# Designing an antibody against a FeoA family protein

The binder, an antibody Fv, covers a surface of a Bacillaceae FeoA family protein made up of a proline- and glycine-rich loop, neighbouring strands and hydrophobic helix residues. All structures and binding effects here are computed, not measured, and may be mistaken.

Target: MQLYQCKGSTKCIIKKLPKACILQSLGICEGLNISVYSKAPFGGPVLIQAGRRKVALGKEVANNIMVEVV

Starting design: VH: EVQLVESGGGVVQPGGSLRLSCAASGFTFSDYGMSWIRQAPGKGLEWVSGIEKDGDTTYYRDSVKGRFTISRDNSRKTLYLQMNSLRAEDTAVYYCARARDYDDDDGSDDYWGQGTTVTVSS VL: DIVMTQTPLSLPVTPGEPASISCRSNQDHWVYVGGTYVEWYLQKPGQSPRLLIYKVSNRFSGVPDRFSGSGAGTDFTLRISRVEAEDVGVYYCMQNFTQPLTFGQGTKVDIK

Structure prediction before any mutation:
């Protein structure tokens, strides 16, 4: 499923994502376990924990990341 | 033209209830999220509650959670706020506002109604 | 909740001169990818608020180009290049990174 469609307080595994330097520099890759904290209202960013980092991903970015809910 | 018209405000005693309505026109109501924002007399803006376009996902600030219920009727193009267990600190002008999806490059809360006044006093 | 702190809270201005309002977020631990969600609103005396700037720097439809926004990270600024009498009112910044959506305290802009 798309990351943007995840509900808050959800744990996921990244299955597919775009190849982008910013995502690579944050260690966001296939197989990474992440926690989804929340999603801002009205098309706002999704807030995740990725490794040691807290990351806010805009809707377009999160729509292009595929995850599997654990 | 986008229009949002709030109604249902009034004077109530603490512990009372009110239901606010916001009638929308001039846009496809079911395509947009909606918010309630309030402003106490002489004070700043405070976001109270929000609802996504599907009507199933709702948001509340902590001070109103459990007391206020936001809802919408897309067929009637109307936003509602049921306010129960009202307190003096809920006294404010209540605005409804149209929220936009950020993918559209328009801002959130881009059109606001004129407001309806809620006064909670003994 | 994210706290948005505005400075100054009161800003007396002379028409024709520039004005600047600062807004600071207390949320400095997030890395942002795909945009920053800070907005600016104006409430003129006796009126409902209206949107001026969204996503830090984009002017909403019908907003004069003398208004501009900038910022990154936790620090954001609204600038009015030449203040006009019609610009009086209270200016608010707002964040939409997480619920609840939160406004700054407001900056009252008045003519000296």
């Amino acid at each position: 499923m798309q990351l943007y469609q995840c509900k808050g307080s959800t744990k996921c595994i990244i299955k597919k994502l775009p190849k982008a330097c910013i995502l690579q520099s944050l260690g966001i890759c296939e197989g990474l376990n992440i926690s989804v904290y929340s999603k801002a209202p009205f098309g706002g960013p999704v807030l995740i924990q990725a490794g040691r980092r807290k990351v806010a991903l805009g809707k377009e970015v999160a729509n292009n990341i595929m995850v599997e809910v654990v | 033209e986008v229009q949002l018209v709030e109604s249902g405000g009034g004077v109530v005693q603490p512990g009372g209830s009110l239901r606010l309505s916001c009638a929308a026109s001039g846009f496809t109501f079911s395509d947009y999220g909606m918010s309630w924002i309030r402003q106490a007399p002489g004070k700043g803006l405070e976001w109270v509650s929000g609802i996504e376009k599907d009507g199933d996902t709702t948001y509340y600030r902590d001070s109103v959670k459990g007391r206020f219920t936001i809802s919408r009727d897309n067929s009637r193009k109307t936003l509602y706020l049921q306010m129960n267990s009202l307190r003096a600190e809920d006294t404010a002008v209540y605005y409804c506002a149209r929220a936009r999806d950020y993918d559209d490059d328009d801002g959130s809360d881009d059109y606001w109604g004129q407001g309806t006044t809620v006064t909670v006093s003994s | 909740d994210i706290v948005m702190t505005q400075t100054p809270l009161s800003l007396p201005v002379t028409p024709g001169e520039p004005a600047s309002i600062s807004c600071r977020s207390n949320q400095d631990h997030w890395v942002y990818v795909g945009g920053t969600y800070v907005e600016w609103y104006l409430q003129k005396p006796g009126q409902s608020p209206r949107l001026l700037i969204y996503k830090v720097s984009n002017r909403f439809s019908g907003v004069p180009d003398r208004f501009s926004g900038s910022g990154a990270g936790t620090d954001f600024t609204l600038r009015i290049s030449r203040v006009e009498a019609e610009d009086v009112g209270v200016y608010y910044c707002m964040q939409n990174f997480t619920q609840p959506l939160t406004f700054g305290q407001g900056t009252k802009v008045d003519i000296k």

Numbering is sequential along each chain. Binder residues carry VH or VL, and all others belong to the target. Each variant is built on and compared with the working design, the best so far. Edits carry forward only where stated.

## The edge strand and the Phe42 loop

Problem: Do VH Met34Tyr and VL Trp30Asp improve or weaken predicted binding?

Solution: Neither; it stays comparable. VL Trp30 lies against Leu47 and Lys54, whereas aspartate only grazes Lys54. Neighbours may compensate: VL Asp28 forms a salt bridge with Lys54, and VL His29 meets Leu47. VH position 34 remains peripheral.

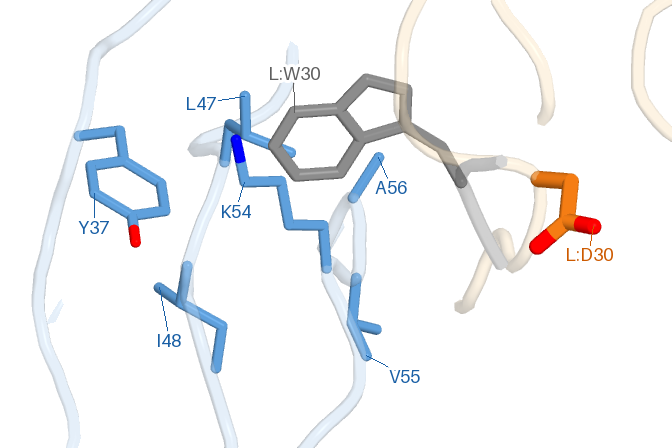
VL Trp30Asp near Leu47 and Lys54, with the old side chain gray, the new one orange and target residues blue. In every panel, a dashed line is a polar contact in that particular model; only those that persist from model to model count as bonds in the text.

Problem: True or false: a variant with VH Gly33Leu and VL Thr98Leu is predicted to bind like the working design.

Solution: False; it is predicted to bind worse. VL Leu98 trades threonine's hydrogen bond to Ser38 for contact with Leu47. VH Glu52 loses its hold on Phe42, perhaps because VH Leu33 crowds the loop.

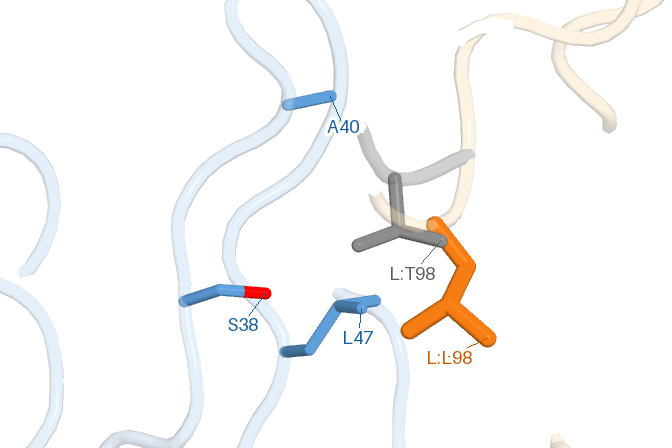
VL Thr98Leu beside Ser38, Ala40 and Leu47.

Problem: Before ordering VH Glu52Trp with VL Val31Ala and VL Tyr37Gln, should we expect better or worse binding?

Solution: Much worse. The original residues touch Phe42, Leu26 and Pro45, respectively. The variant cannot be placed reliably on the target, so its contacts explain nothing.

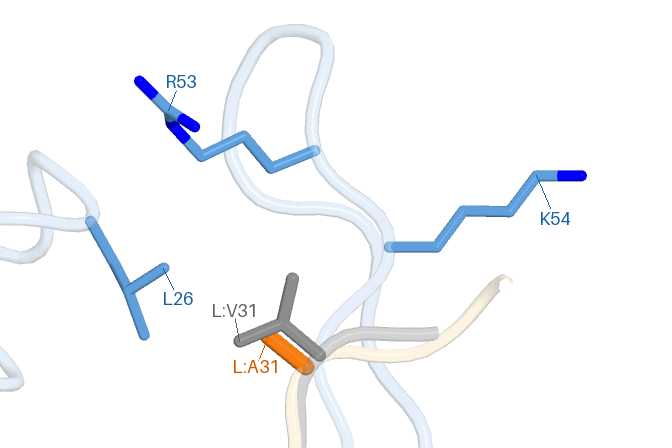
VL Val31Ala near Leu26, Arg53 and Lys54.

## The periphery and the light-chain loops

Problem: Would VH Ser108Ile and VL Val56Ala make a better binder?

Solution: Probably, yes: predicted binding improves, and both edits carry forward. Neither position touches the target steadily, before or after, and VH Asp103 loses its salt bridge with Lys59. The contacts leave the gain unexplained, though an indirect effect on loop shape is possible.

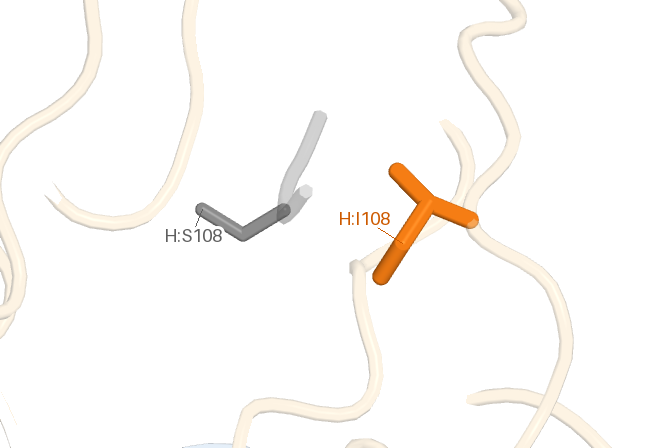
VH Ser108Ile, with the old binder laid onto the new pose and no target residue close enough to draw.

Problem: Do VL Val31Asn, Tyr32Phe and Tyr37Arg help or hurt?

Solution: Predicted binding falls sharply. VL Asn31 keeps the backbone pairing with Lys54 and Ala56, and VL Phe32 still meets Ala56. VL Arg37 reaches Gly43 and Gly44, but hydrogen bonds to Ser38, Pro41 and Phe42 vanish elsewhere. Polar replacements may suit the nonpolar Leu26 and Pro45 poorly.

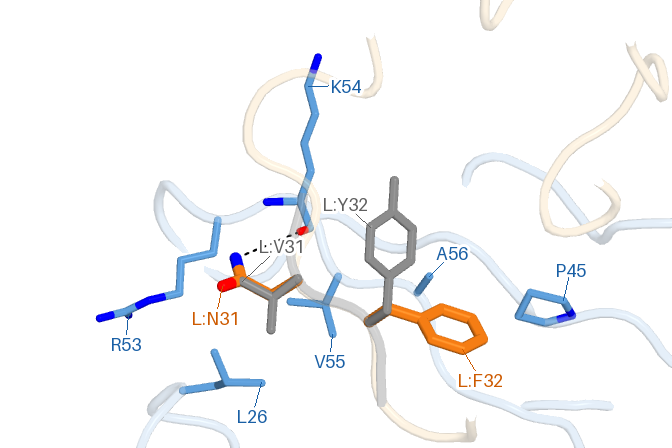
VL Val31Asn and Tyr32Phe near Leu26, Pro45, Lys54 and Ala56.

Problem: True or false: VH Asp103Ser with VL Tyr32Val and VL Phe97Met leaves predicted binding unchanged.

Solution: False; it improves, and all three edits carry forward. VH Ser103 adds contact with Gly43 to that with Lys59, and VL Val32 still touches Ala56. Flexible VL Met97 settles against Leu47 and Ala56, where phenylalanine only skimmed Ala40 and Pro45. Closer packing may outweigh the hydrogen bonds lost at Ser38 and Pro41.

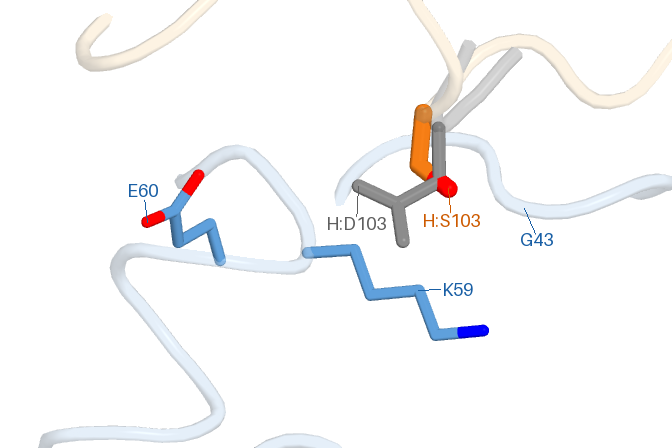
VH Asp103Ser beside Gly43, Lys59 and Glu60.

## Around Pro41, Phe42 and Pro45

Problem: Is a variant with VH Ser35Thr and VL Tyr37Gln worth ordering?

Solution: Its predicted binding drops, so probably not. VH Thr35 moves closer to Phe42, and VL Gln37 still touches Pro45, but contacts with Gly43 and Ala56 disappear elsewhere. Glutamine may be a poor substitute for an aromatic ring against proline.

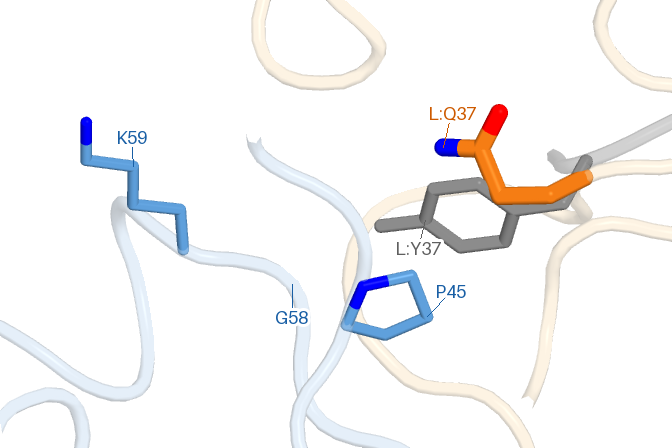
VL Tyr37Gln near Pro45, Gly58 and Lys59.

Problem: Would VH Ser35Val, VL Trp30Arg and VL Tyr37Leu improve the binder?

Solution: Probably not; predicted binding is far worse. VL Trp30 covers the target's Tyr37, Leu47, Lys54 and Val55, while arginine only brushes Lys54 and Ala56 and may be repelled by the lysine. VH Val35 meets Phe42 and VL Leu37 retains Pro45, so contact alone cannot settle which edit hurts.

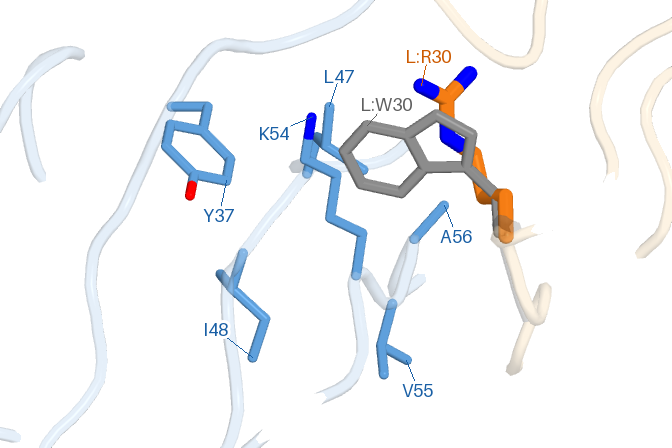
VL Trp30Arg near the target's Tyr37, Leu47, Lys54 and Val55.

Problem: Do VH Tyr59Val and Tyr102Gly raise or lower predicted binding?

Solution: Neither; it remains similar. VH Val59 still rests on Pro41, while VH Gly102 gives up both packing and a backbone hydrogen bond with Phe42. Neither ring appears essential.

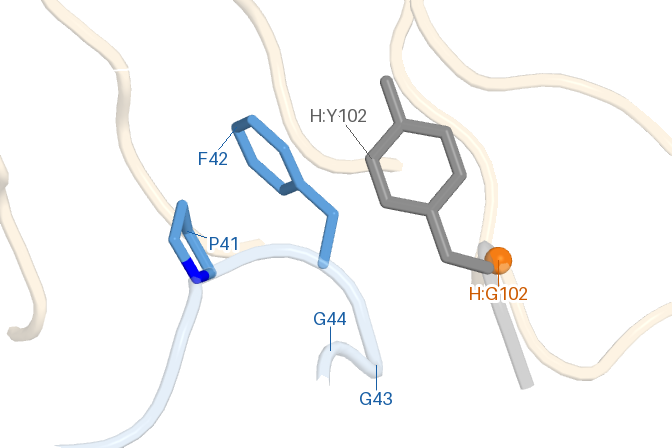
VH Tyr102Gly beside Pro41, Phe42, Gly43 and Gly44.

Problem: True or false: VH Gly33Tyr, Ser35Ile and Ala99Phe together leave predicted binding about equal.

Solution: False; it worsens. All three larger side chains touch Phe42, but VH Glu52 and VH Tyr102 no longer pack there. The added bulk seems to displace existing partners.

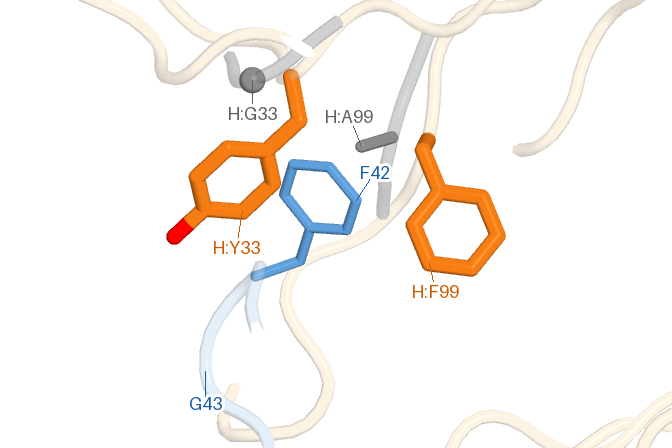
VH Gly33Tyr and Ala99Phe near Phe42 and Gly43.

## Lys59 and the heavy-chain CDR3

Problem: Should we expect better or worse binding from VH Ser103Asp with VL Val32Tyr?

Solution: Worse. VH Asp103 forms a salt bridge with Lys59, and VL Tyr32 still meets Ala56, but VH Tyr102 releases Phe42 and VL Met97 leaves Ala56. These reversions retain the methionine, suggesting that VH Ser103, VL Val32 or both contribute to the earlier gain.

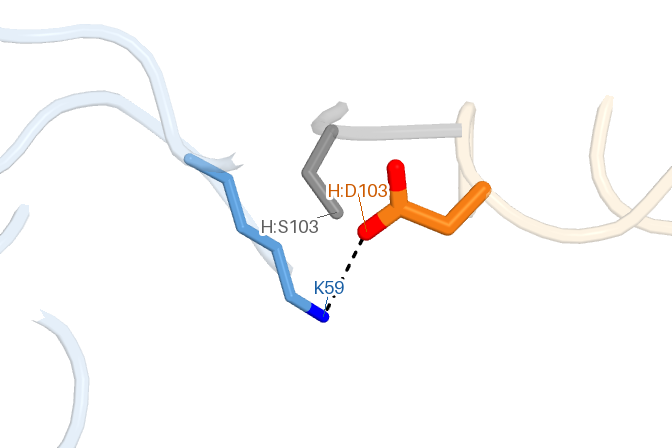
VH Ser103Asp beside Lys59, with the old binder laid onto the new pose.

Problem: Would VH Gly33Pro, VH Tyr102Arg and VL Thr98Ser make the binder better?

Solution: Probably not; predicted binding looks unchanged. VH Pro33 contacts Phe42, and VH Arg102 replaces ring packing with hydrogen bonds to the Pro41 and Phe42 backbone. VL position 98 stays marginal. The loop's exposed backbone apparently accepts polar partners too.

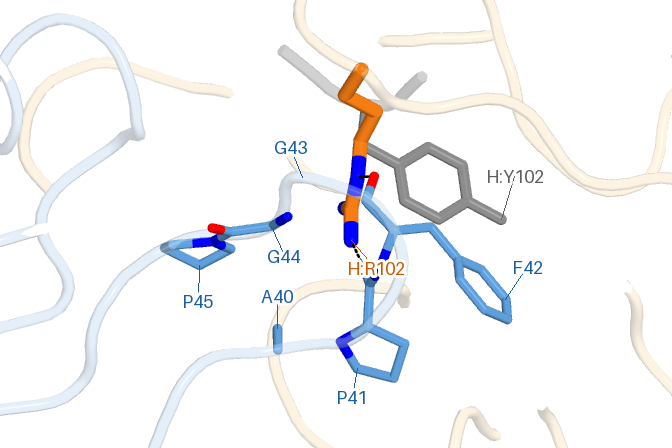
VH Tyr102Arg beside Pro41, Phe42 and Gly43.

Problem: Do VH Ser35Glu, VH Tyr102His and VL Gly34Pro give a better or worse binder?

Solution: A worse one, by prediction. VH His102 preserves tyrosine's contacts, but VH Glu35 brings a charge against nonpolar Phe42. VL Pro34 takes over Val61 from VL Val33. Either the charge or the stiffened loop could be costly.

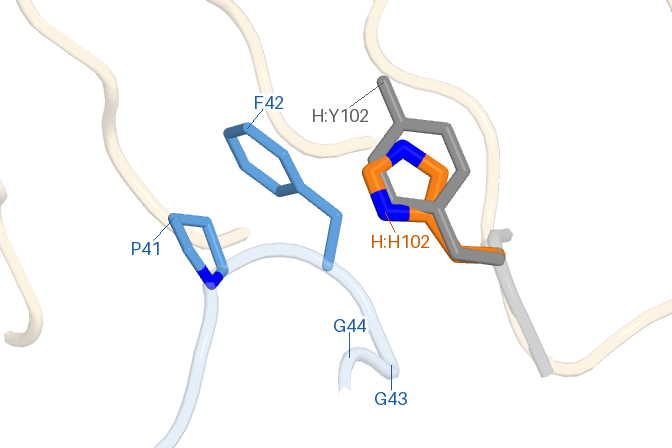
VH Tyr102His beside Pro41, Phe42, Gly43 and Gly44.

Problem: True or false: the variant with VH Gly50Asn and VL Tyr37Arg is expected to match the working design.

Solution: False; predicted binding is far worse. VH Asn50 presses on Phe42, which glycine hardly touched. VL Arg37 leaves Pro45 for Gly44 and the Pro41 backbone, while VH Tyr102 loses its hydrogen bond to Phe42. The fit around the loop may be disturbed.

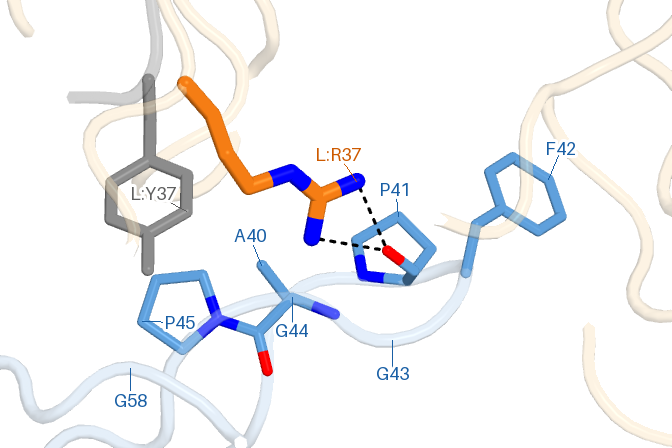
VL Tyr37Arg near Pro41, Gly44 and Pro45.

## The patch around Ile22

Problem: Would an order for VH Tyr102Thr with VL Val33Tyr bring better or worse predicted binding?

Solution: Neither; it is about the same. VH Thr102 hydrogen-bonds along the backbone from Phe42 to Gly44. VL Tyr33 keeps valine's contacts with Ile22, Leu57 and Val61 and adds Leu23, so this patch seems to have room for a ring.

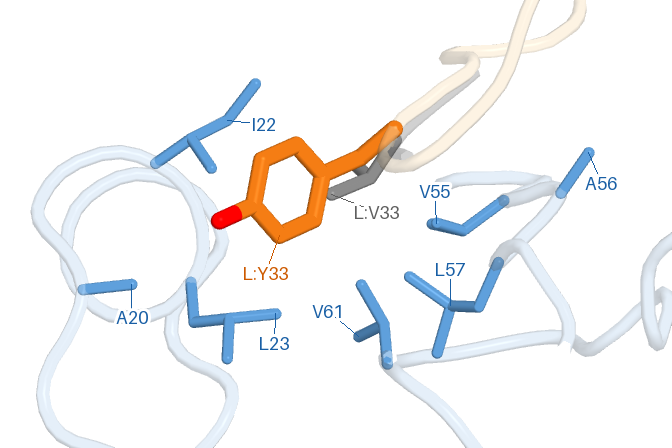
VL Val33Tyr among Ile22, Leu23, Leu57 and Val61.

Problem: Would VH Tyr59Phe, VL Val33Asp and VL Leu101Phe improve the binder?

Solution: Probably not; predicted binding drops steeply. Both phenylalanines retain Pro41 and add contacts. VL Asp33, however, loses Ile22, Leu57 and the backbone bonds to Ala56 and Gly58. A charge in this hydrophobic patch is the likeliest cause, though it is not tested alone.

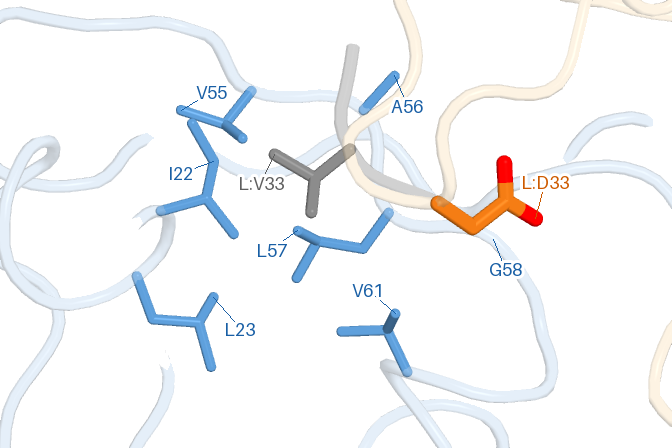
VL Val33Asp near Ile22, Ala56, Leu57, Gly58 and Val61.

## What this target wants

The best design carries VH Asp103Ser and Ser108Ile with VL Tyr32Val, Val56Ala and Phe97Met. It is predicted to bind far better than the start, with a confidently modelled interface.

Final design: VH: EVQLVESGGGVVQPGGSLRLSCAASGFTFSDYGMSWIRQAPGKGLEWVSGIEKDGDTTYYRDSVKGRFTISRDNSRKTLYLQMNSLRAEDTAVYYCARARDYSDDDGIDDYWGQGTTVTVSS VL: DIVMTQTPLSLPVTPGEPASISCRSNQDHWVVVGGTYVEWYLQKPGQSPRLLIYKASNRFSGVPDRFSGSGAGTDFTLRISRVEAEDVGVYYCMQNMTQPLTFGQGTKVDIK

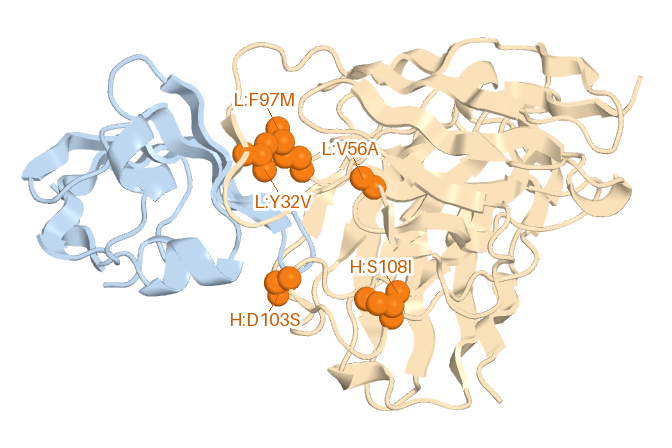
The final complex, with the target pale blue, the binder pale orange and side chains that differ from the start as orange spheres.

The predictions favor backbone pairing of VL Val31 and Val33 with Lys54, Ala56 and Gly58, supported by nonpolar side chains. VL position 33 accepts valine or tyrosine, VL Met97 packs on Leu47 and Ala56, and VL Tyr37 covers Pro45. Every variant replacing that tyrosine fares worse, though always alongside other edits.

Around Pro41 and Phe42, the predictions favor keeping VH Glu52 and VL Leu101, with small residues at VH positions 33, 35, 50 and 99. VH position 102 tolerates varied chemistry, and the pairing of VH Ser103 with VL Val32 is preferred over a design with the Lys59 salt bridge. They argue against crowding Phe42 or placing charge against Pro45 and the Ile22 patch.